Designing a minibinder against a Chloroflexota helix-turn-helix protein

A helix rich in alanine offers a shallow, nonpolar surface with little to grip. When acidic and basic side chains border that surface, a binder must cover it closely while also accommodating the charges. This was the problem posed by our target, a helix-turn-helix domain-containing protein from Chloroflexota. All structures and binding outcomes described here came from computation, not from measurement.

The target sequence was: MGPAEVAKYLGVTERTIYQWAQQKKIPAFKVGSVWRFRRSEVDRWLESSRSGPSSSEVEPLTPYIEPSRSKWRLRKDEEEADKAMQEACRAYILTTLQAVDREVFVIEQFEDRFGSDVVEEVITQLRKEKQVTESEHEGLNGEKVKVISKRS

The starting binder, 94 residues long, was: QSLEDAFKEFLRSFTKGIKALLKADDEDEFDEATDKMEKYFEIFVEAIDDDDDDDDDDDDDDDDDFLEMIIFFYDFYIEISELLKNNIERKESQ

The two are predicted to dock like this:
Amino acid sequence: MGPAEVAKYLGVTERTIYQWAQQKKIPAFKVGSVWRFRRSEVDRWLESSRSGPSSSEVEPLTPYIEPSRSKWRLRKDEEEADKAMQEACRAYILTTLQAVDREVFVIEQFEDRFGSDVVEEVITQLRKEKQVTESEHEGLNGEKVKVISKRS
Amino acid sequence: QSLEDAFKEFLRSFTKGIKALLKADDEDEFDEATDKMEKYFEIFVEAIDDDDDDDDDDDDDDDDDFLEMIIFFYDFYIEISELLKNNIERKESQ
């Protein structure tokens, strides 16, 4: 999909799509100088913020009903759940650094997905392992943004 | 067999599967890792379905918690697998 098609699909302006792509808020790829979008990645990005079994476009994994209740807690297995979350976050960051052709990544994008506590712990581990470098870069509006980059 | 025990086993399998995905260097290793991951999710989902069929249990909240967690982990797994597959395809085409 091109930017115009994504804009129409999401009901926003083309300028908004360009801004989101530049801010790395929407899953996008650059082919030469042109932004490209995969329909499945955009749909998944939308799904991560809402879901519904009544949607005919995307089905849940199984016939589950989702009356969402924030009970992440398991008895003695909470440590294993925390460990799995840290491993998931670690794998996501490393895969993004390895697979996406970008110099830097805004830490906030990972925190939006995993929460700041998990991301901070994982980045600390990766810095100790000398796999990432943390720094501050200037954003589009001149604000300072914390970023990570792959260590050379 | 309780859902808590099944979830604990799933978490161990998930962590192992993610590490295998990260180590995959070619399409065959990647496909093997994704096949195992899909199986791990399927096993846990079946455990949830079997528990739900048992009765009119009032405490559906526990099943909802497991559903929320499995959806989160599956969504993450799909994102990671797509990123890694693209990386492998680039490597092999060079």
């Amino acid at each position: 999909m091109g930017p115009a098609e994504v804009a129409k699909y999401l009901g926003v302006t083309e300028r908004t799509i360009y801004q989101w792509a530049q801010q790395k808020k929407i899953p996008a790829f650059k082919v030469g100088s042109v932004w490209r979008f995969r329909r499945s990645e955009v749909d998944r990005w939308l799904e991560s913020s809402r879901s519904g079994p009544s949607s005919s476009e995307v089905e849940p994994l199984t016939p589950y009903i989702e009356p969402s209740r924030s009970k992440w807690r398991l008895r003695k297995d909470e440590e294993e759940a925390d460990k799995a979350m840290q491993e998931a976050c670690r794998a996501y960051i490393l895969t993004t650094l390895q697979a996406v052709d970008r110099e830097v990544f805004v830490i906030e994008q990972f925190e939006d997905r995993f929460g700041s506590d998990v991301v901070e712990e994982v980045i600390t581990q990766l810095r100790k392992e000398k796999q990432v470098t943390e720094s501050e870069h200037e954003g589009l509006n001149g604000e300072k943004v914390k970023v990570i980059s792959k260590r050379s | 067999q309780s859902l808590e025990d099944a979830f604990k086993e799933f978490l161990r399998s998930f962590t192992k599967g993610i590490k295998a995905l990260l180590k995959a260097d070619d399409e065959d290793e990647f496909d093997e890792a994704t096949d195992k991951m899909e199986k791990y999710f399927e096993i846990f989902v079946e455990a949830i379905d079997d528990d739900d069929d048992d009765d009119d249990d009032d405490d559906d909240d526990d099943d909802d918690d497991f559903l929320e967690m499995i959806i989160f982990f599956y969504d993450f797994y799909i994102e990671i697998s797509e990123l890694l597959k693209n990386n492998i395809e680039r490597k092999e085409s060079q």

Helices 1 and 3 of the binder made the initial interface, mostly along the target's helix from D77 to A99. Each design was made from, and compared with, the best so far, called the parent. Replacements came in groups, so no outcome could be assigned to one alone.

In the model, T15R+K19P+F72E appeared to leave the binder no better or worse at binding. In the parent, T15 and, faintly, K19 met the target's E87, while F72 lay against its M85. Proline tends to disrupt helices, but the variant could not be placed reliably, so the contacts offered no explanation.

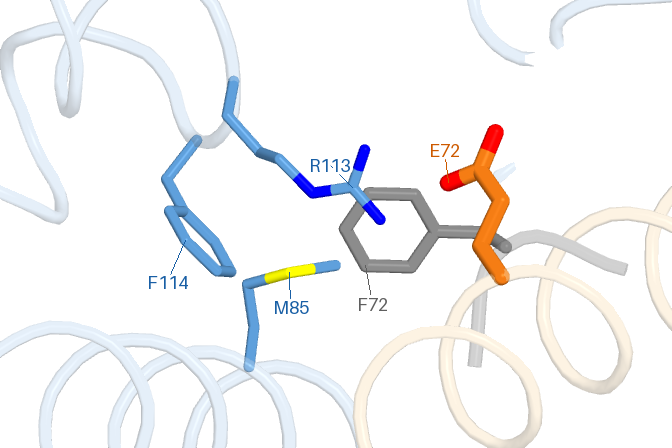
F72E is overlaid on the parent complex near target M85, R113 and F114, with the old side chain gray, the new one orange and target residues blue. Here and below, any dashes link polar atoms that lie close in one sampled model; only those that persist from model to model count as bonds in the text.

With E4R+R12H+K19V adopted, the binder was predicted to bind more loosely. These helix 1 residues had grazed the target's D77, E80 and E87, respectively. Removing positive charges beside an acidic stretch may have outweighed adding one, although the new arrangement was uncertain.

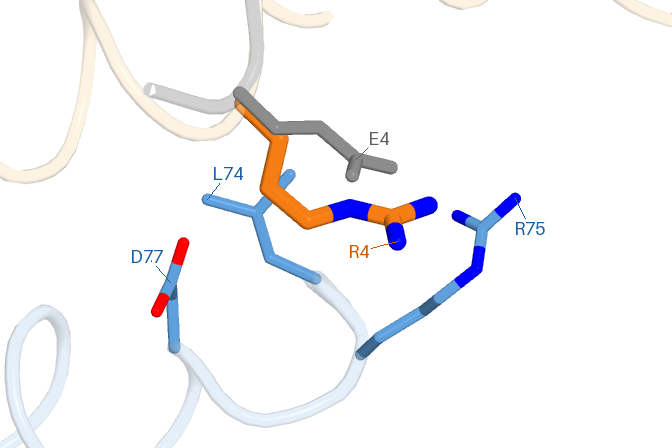
E4R is overlaid on the parent complex near target L74, R75 and D77.

For predicted binding, E4K+K19M+L22F+F76Y was harmful. The binder's L22 had rested on target A91, and its F76 on target A88, Y92 and F114. Both replacements enlarged side chains already in contact, so crowding was plausible, but no dependable complex emerged to show it.

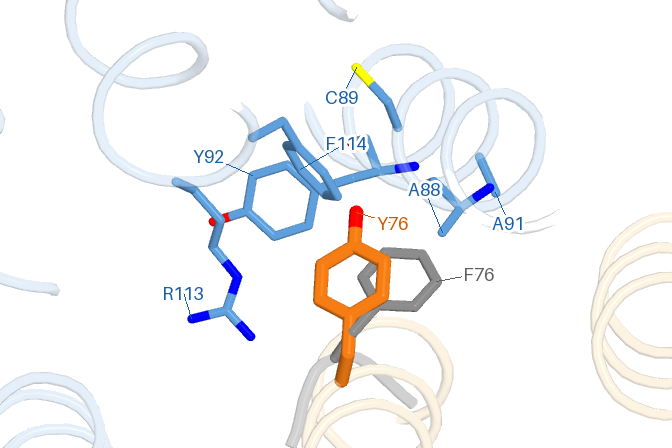
F76Y is overlaid on the parent complex near target A88, Y92 and F114.

Once E82D+L83T+R90M was made, the modelled interaction was roughly preserved. The binder shifted, yet its smaller T83 still met target T95. Binder position 90 lost a light touch on target Q98 and A99, and position 82 stayed out of contact. This end of helix 3 seemed tolerant.

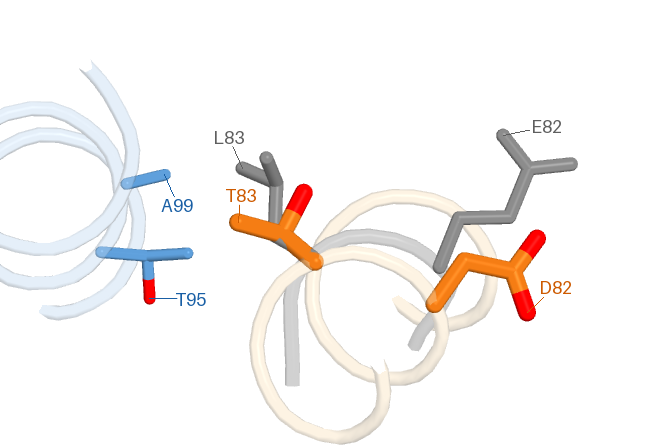
L83T and E82D are shown near target T95 and A99, with the parent overlaid on the new complex.

After E4T+F14N+L22F+E79L, the predicted affinity was lower. The binder's F14 had covered target A88, and its E79 had lain against target Y92 while forming a salt bridge with R113. Asparagine offers little nonpolar surface and leucine cannot pair with a charge. Either might have mattered, though the variant's placement was unresolved.

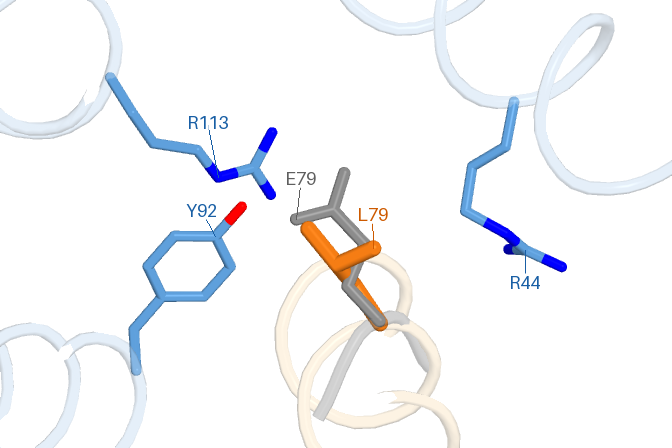
E79L is overlaid on the parent complex near target R44, Y92 and R113.

The computed outcome of D64E+L67I+I78L+N87K was essentially no change. The first three were conservative replacements at positions without steady target contact. Binder position 87 exchanged contact with target A99 for a hydrogen bond to Q98, with no apparent net benefit.

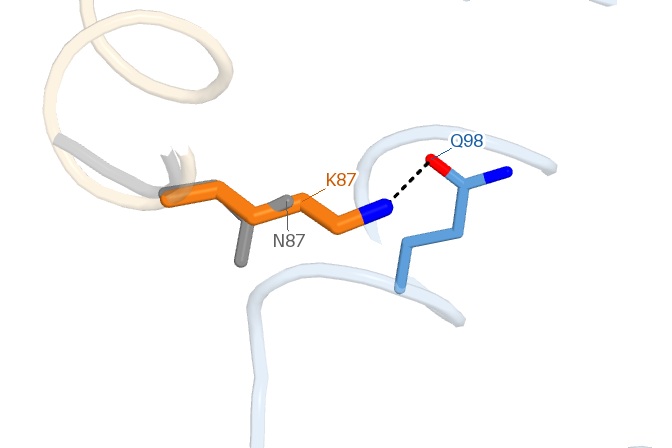
N87K is shown beside target Q98, with the parent overlaid on the new complex.

In the model, F14L+F73H+Y74M appeared to leave the binder worse at binding. Its F73 had covered target A84 and M85, next to the A88 covered by F14, whereas Y74 had made no lasting contact. Smaller or more polar side chains probably suited this nonpolar patch less well, but no trustworthy structure was obtained.

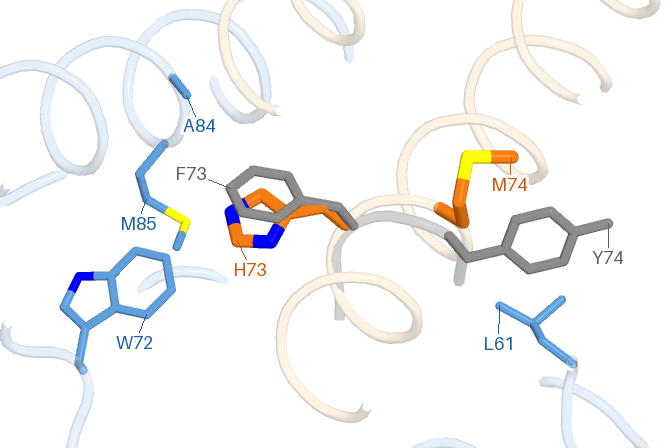
F73H and Y74M are overlaid on the parent complex near target W72, A84 and M85.

With T15R+D64E+D75Y adopted, the binder was expected to bind about as before. Its R15 reached beyond the old threonine to form salt bridges with target E80 and E87, though it also approached the positive K83. Its Y75 left the edge of target R113 for P63. Attractive new contacts thus did not guarantee a predicted gain.

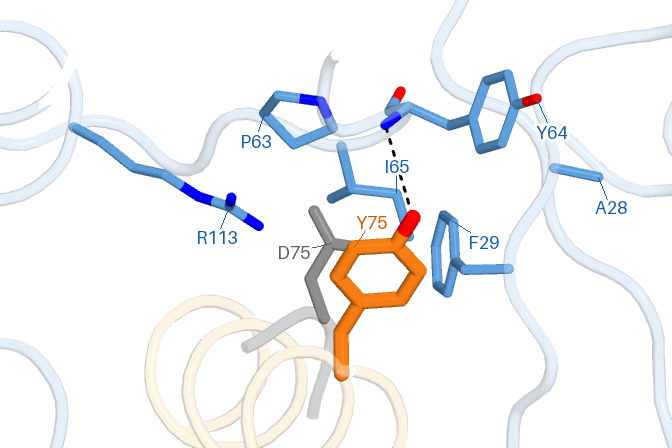
D75Y is shown near target P63, Y64 and R113, with the parent overlaid on the new complex.

For predicted binding, T15R+F72E+F76I+R90K was highly beneficial, and this design became the parent. The binder's R15 paired with target E87 and lay across K83 and A84. Its I76 sat against target M85, R113 and F114, leaving the A88 and Y92 that phenylalanine had touched. Binder E72 only brushed target R113, and K90 hydrogen-bonded to the backbone of target A99. T15R and F72E had appeared in neutral designs, so perhaps the compact isoleucine let the helices settle differently, or the combination mattered.

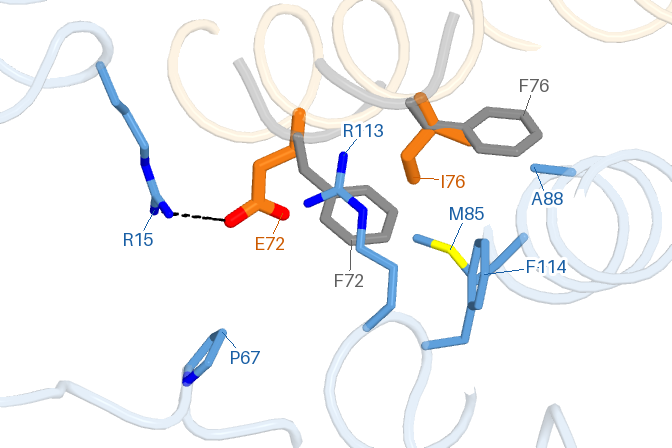
F76I and F72E are shown near target M85, R113 and F114, with the parent overlaid on the new complex.

Once F14W+E42K+V45N+E72Q was made, the modelled interaction was undermined. The binder's W14 kept target A88 but lost A84, and K42 in helix 2 lost the glutamate's hydrogen bonds to target S33. Binder Q72 made only glancing contacts. Its R15 and L22 also lost packing, suggesting that the bulky tryptophan might have displaced helix 1.

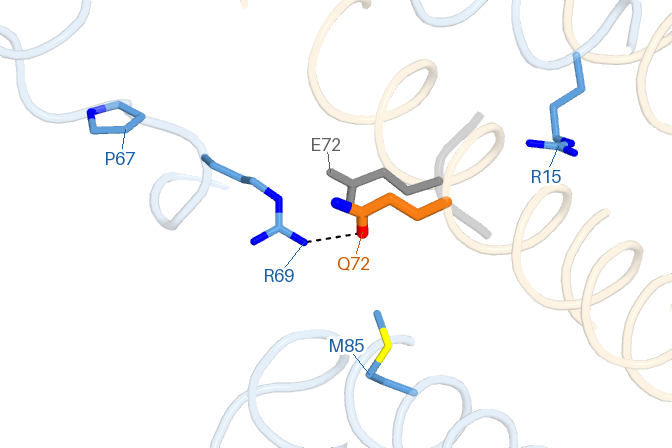
E72Q is shown near the target's R15, P67, R69 and M85.

After K8I+L22M+I71Y+N87K, the predicted affinity was higher, and these replacements were carried forward. Binder position 8 gave up its salt bridge to target D77, but isoleucine lay against K76, D77 and E80. Charged side chains have nonpolar stems, which could explain this fit. Binder M22 kept target A91, Y71 made no steady contact, and K87 scarcely reached target Q98. The binder's R15 gained a salt bridge to target E80.

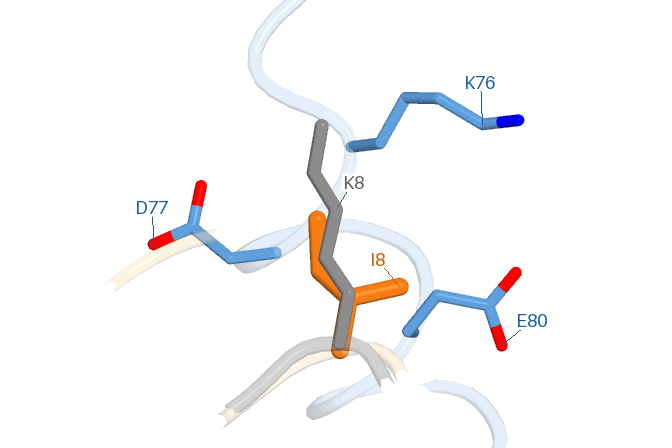
K8I is shown near target K76, D77 and E80, with the parent overlaid on the new complex.

The computed outcome of D65E+M69I+E72R was little or no change. Binder position 65 traded a salt bridge with target R36 for a hydrogen bond to S70. Binder I69 gained target W72, while R15 lost its pairing with target E87. Gains and losses may have cancelled, and the charge reversal at binder position 72 was tolerated in this company.

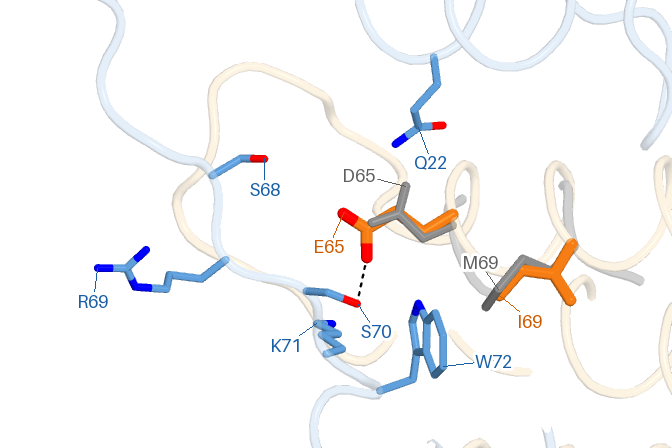
D65E and M69I are shown near target S70, K71 and W72, with the parent overlaid on the new complex.

In the model, M22Y+E68Y+F73W+E79Q appeared to leave the binder much worse at binding. Binder M22 had rested on target A91, and F73 on target A81, A84 and M85, where larger rings might not fit. Glutamine removed the charge that paired binder E79 with target R113. These remained inferences, since the variant had no convincing placement.

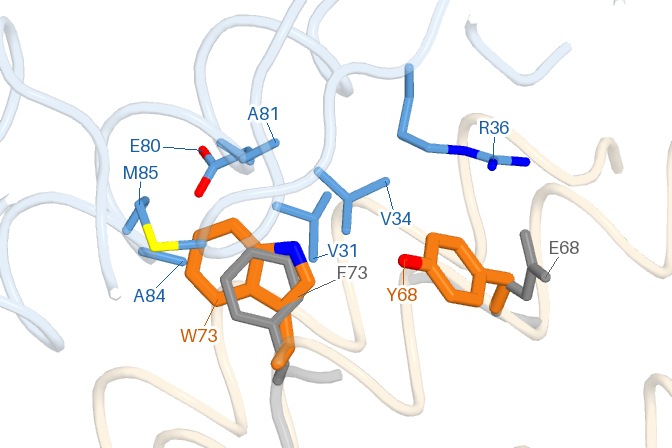
E68Y and F73W are overlaid on the parent complex near target R36, A81, A84 and M85.

With R15N+D61N+E72K+I80T adopted, the binder was predicted to bind far more loosely. Its N15 still touched target A84 and E87 but lacked the salt bridges to E80 and E87. Its T80 only skimmed target A91 and Y92, where isoleucine had packed. Losing both charge pairing and nonpolar cover probably outweighed the new contact of binder K72 with target M85.

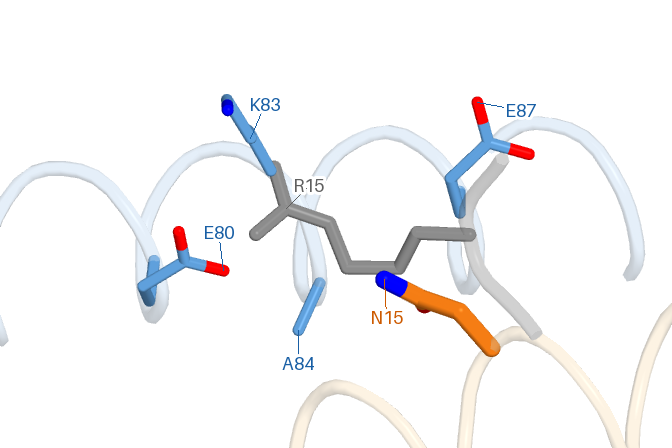
R15N is shown near target E80, K83, A84 and E87.

For predicted binding, F14Y+E46A+F66Y was beneficial, giving a new parent. The binder's Y66 hydrogen-bonded to target D77, which phenylalanine, lacking a hydroxyl, had only grazed. As the binder shifted, its D62 reached target R38 and the backbone of R39. Binder Y14 kept target A88 but lost A84, as tryptophan had, so that loss alone did not decide the outcome. Binder A46 made no steady contact.

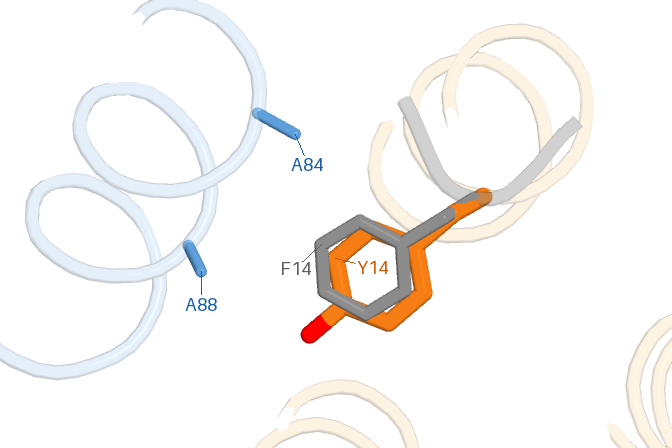
F14Y is shown near target A84 and A88.

Once I8K+F30L+I76F+L84K was made, the modelled interaction was severely undermined. The restored binder K8 sat near the like charge of target K76, and binder R12 lost its salt bridge to target E80. Binder F76 still met target M85 and F114, while K84 brought a charge against target T95. F30L lay outside the interface. The result was consistent with a preference for isoleucine at binder positions 8 and 76, without isolating either.

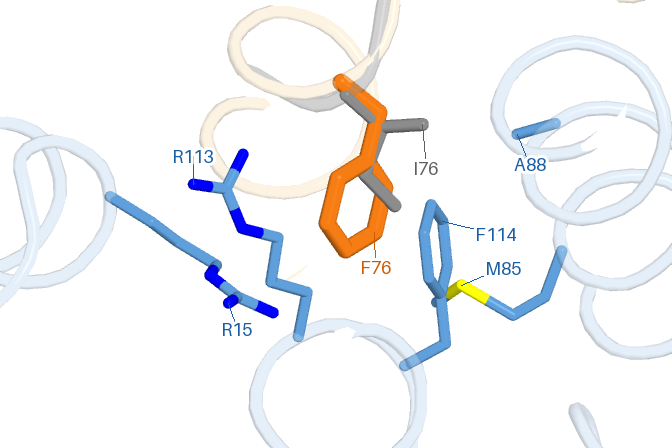
I76F is shown near target M85, R113 and F114, with the parent overlaid on the new complex.

The best design therefore combined T15R+F72E+F76I+R90K, K8I+L22M+I71Y+N87K and F14Y+E46A+F66Y. Its predicted binding far exceeded that of the start, and its interface was modelled with confidence.

Its sequence was: QSLEDAFIEFLRSYRKGIKALMKADDEDEFDEATDKMEKYFEIFVAAIDDDDDDDDDDDDDDDDDYLEMIYEFYDIYIEISELLKNKIEKKESQ

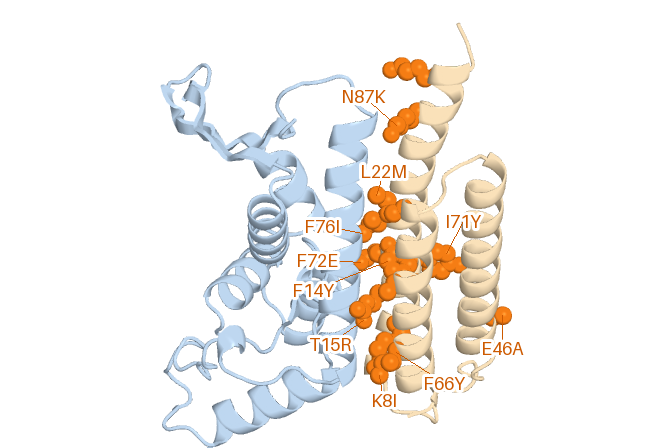
The final complex is shown with the target pale blue, the binder pale orange and side chains that differ from the start as orange spheres.

Overall, the predictions favored moderately sized, largely nonpolar side chains over the target's alanines and neighboring M85, Y92, T95 and F114, supplied by binder L11, Y14, M22, F73, I76, I80 and L84. At the target's acidic stretch, they favored binder I8 against the side-chain stems, Y66 bonding to D77, and R15 bridging E80 and E87. Acidic binder residues met the target's arginines, with E79 at R113, D61 at R39, and E68 and E72 at R36, although position 72 seemed less exacting.

The changes to avoid, judging from groups that were predicted to bind worse, were tryptophan at binder position 14 or 73, aromatic rings at 22, polar residues at 73, 80 or 84, and loss of charge at 15 or 79.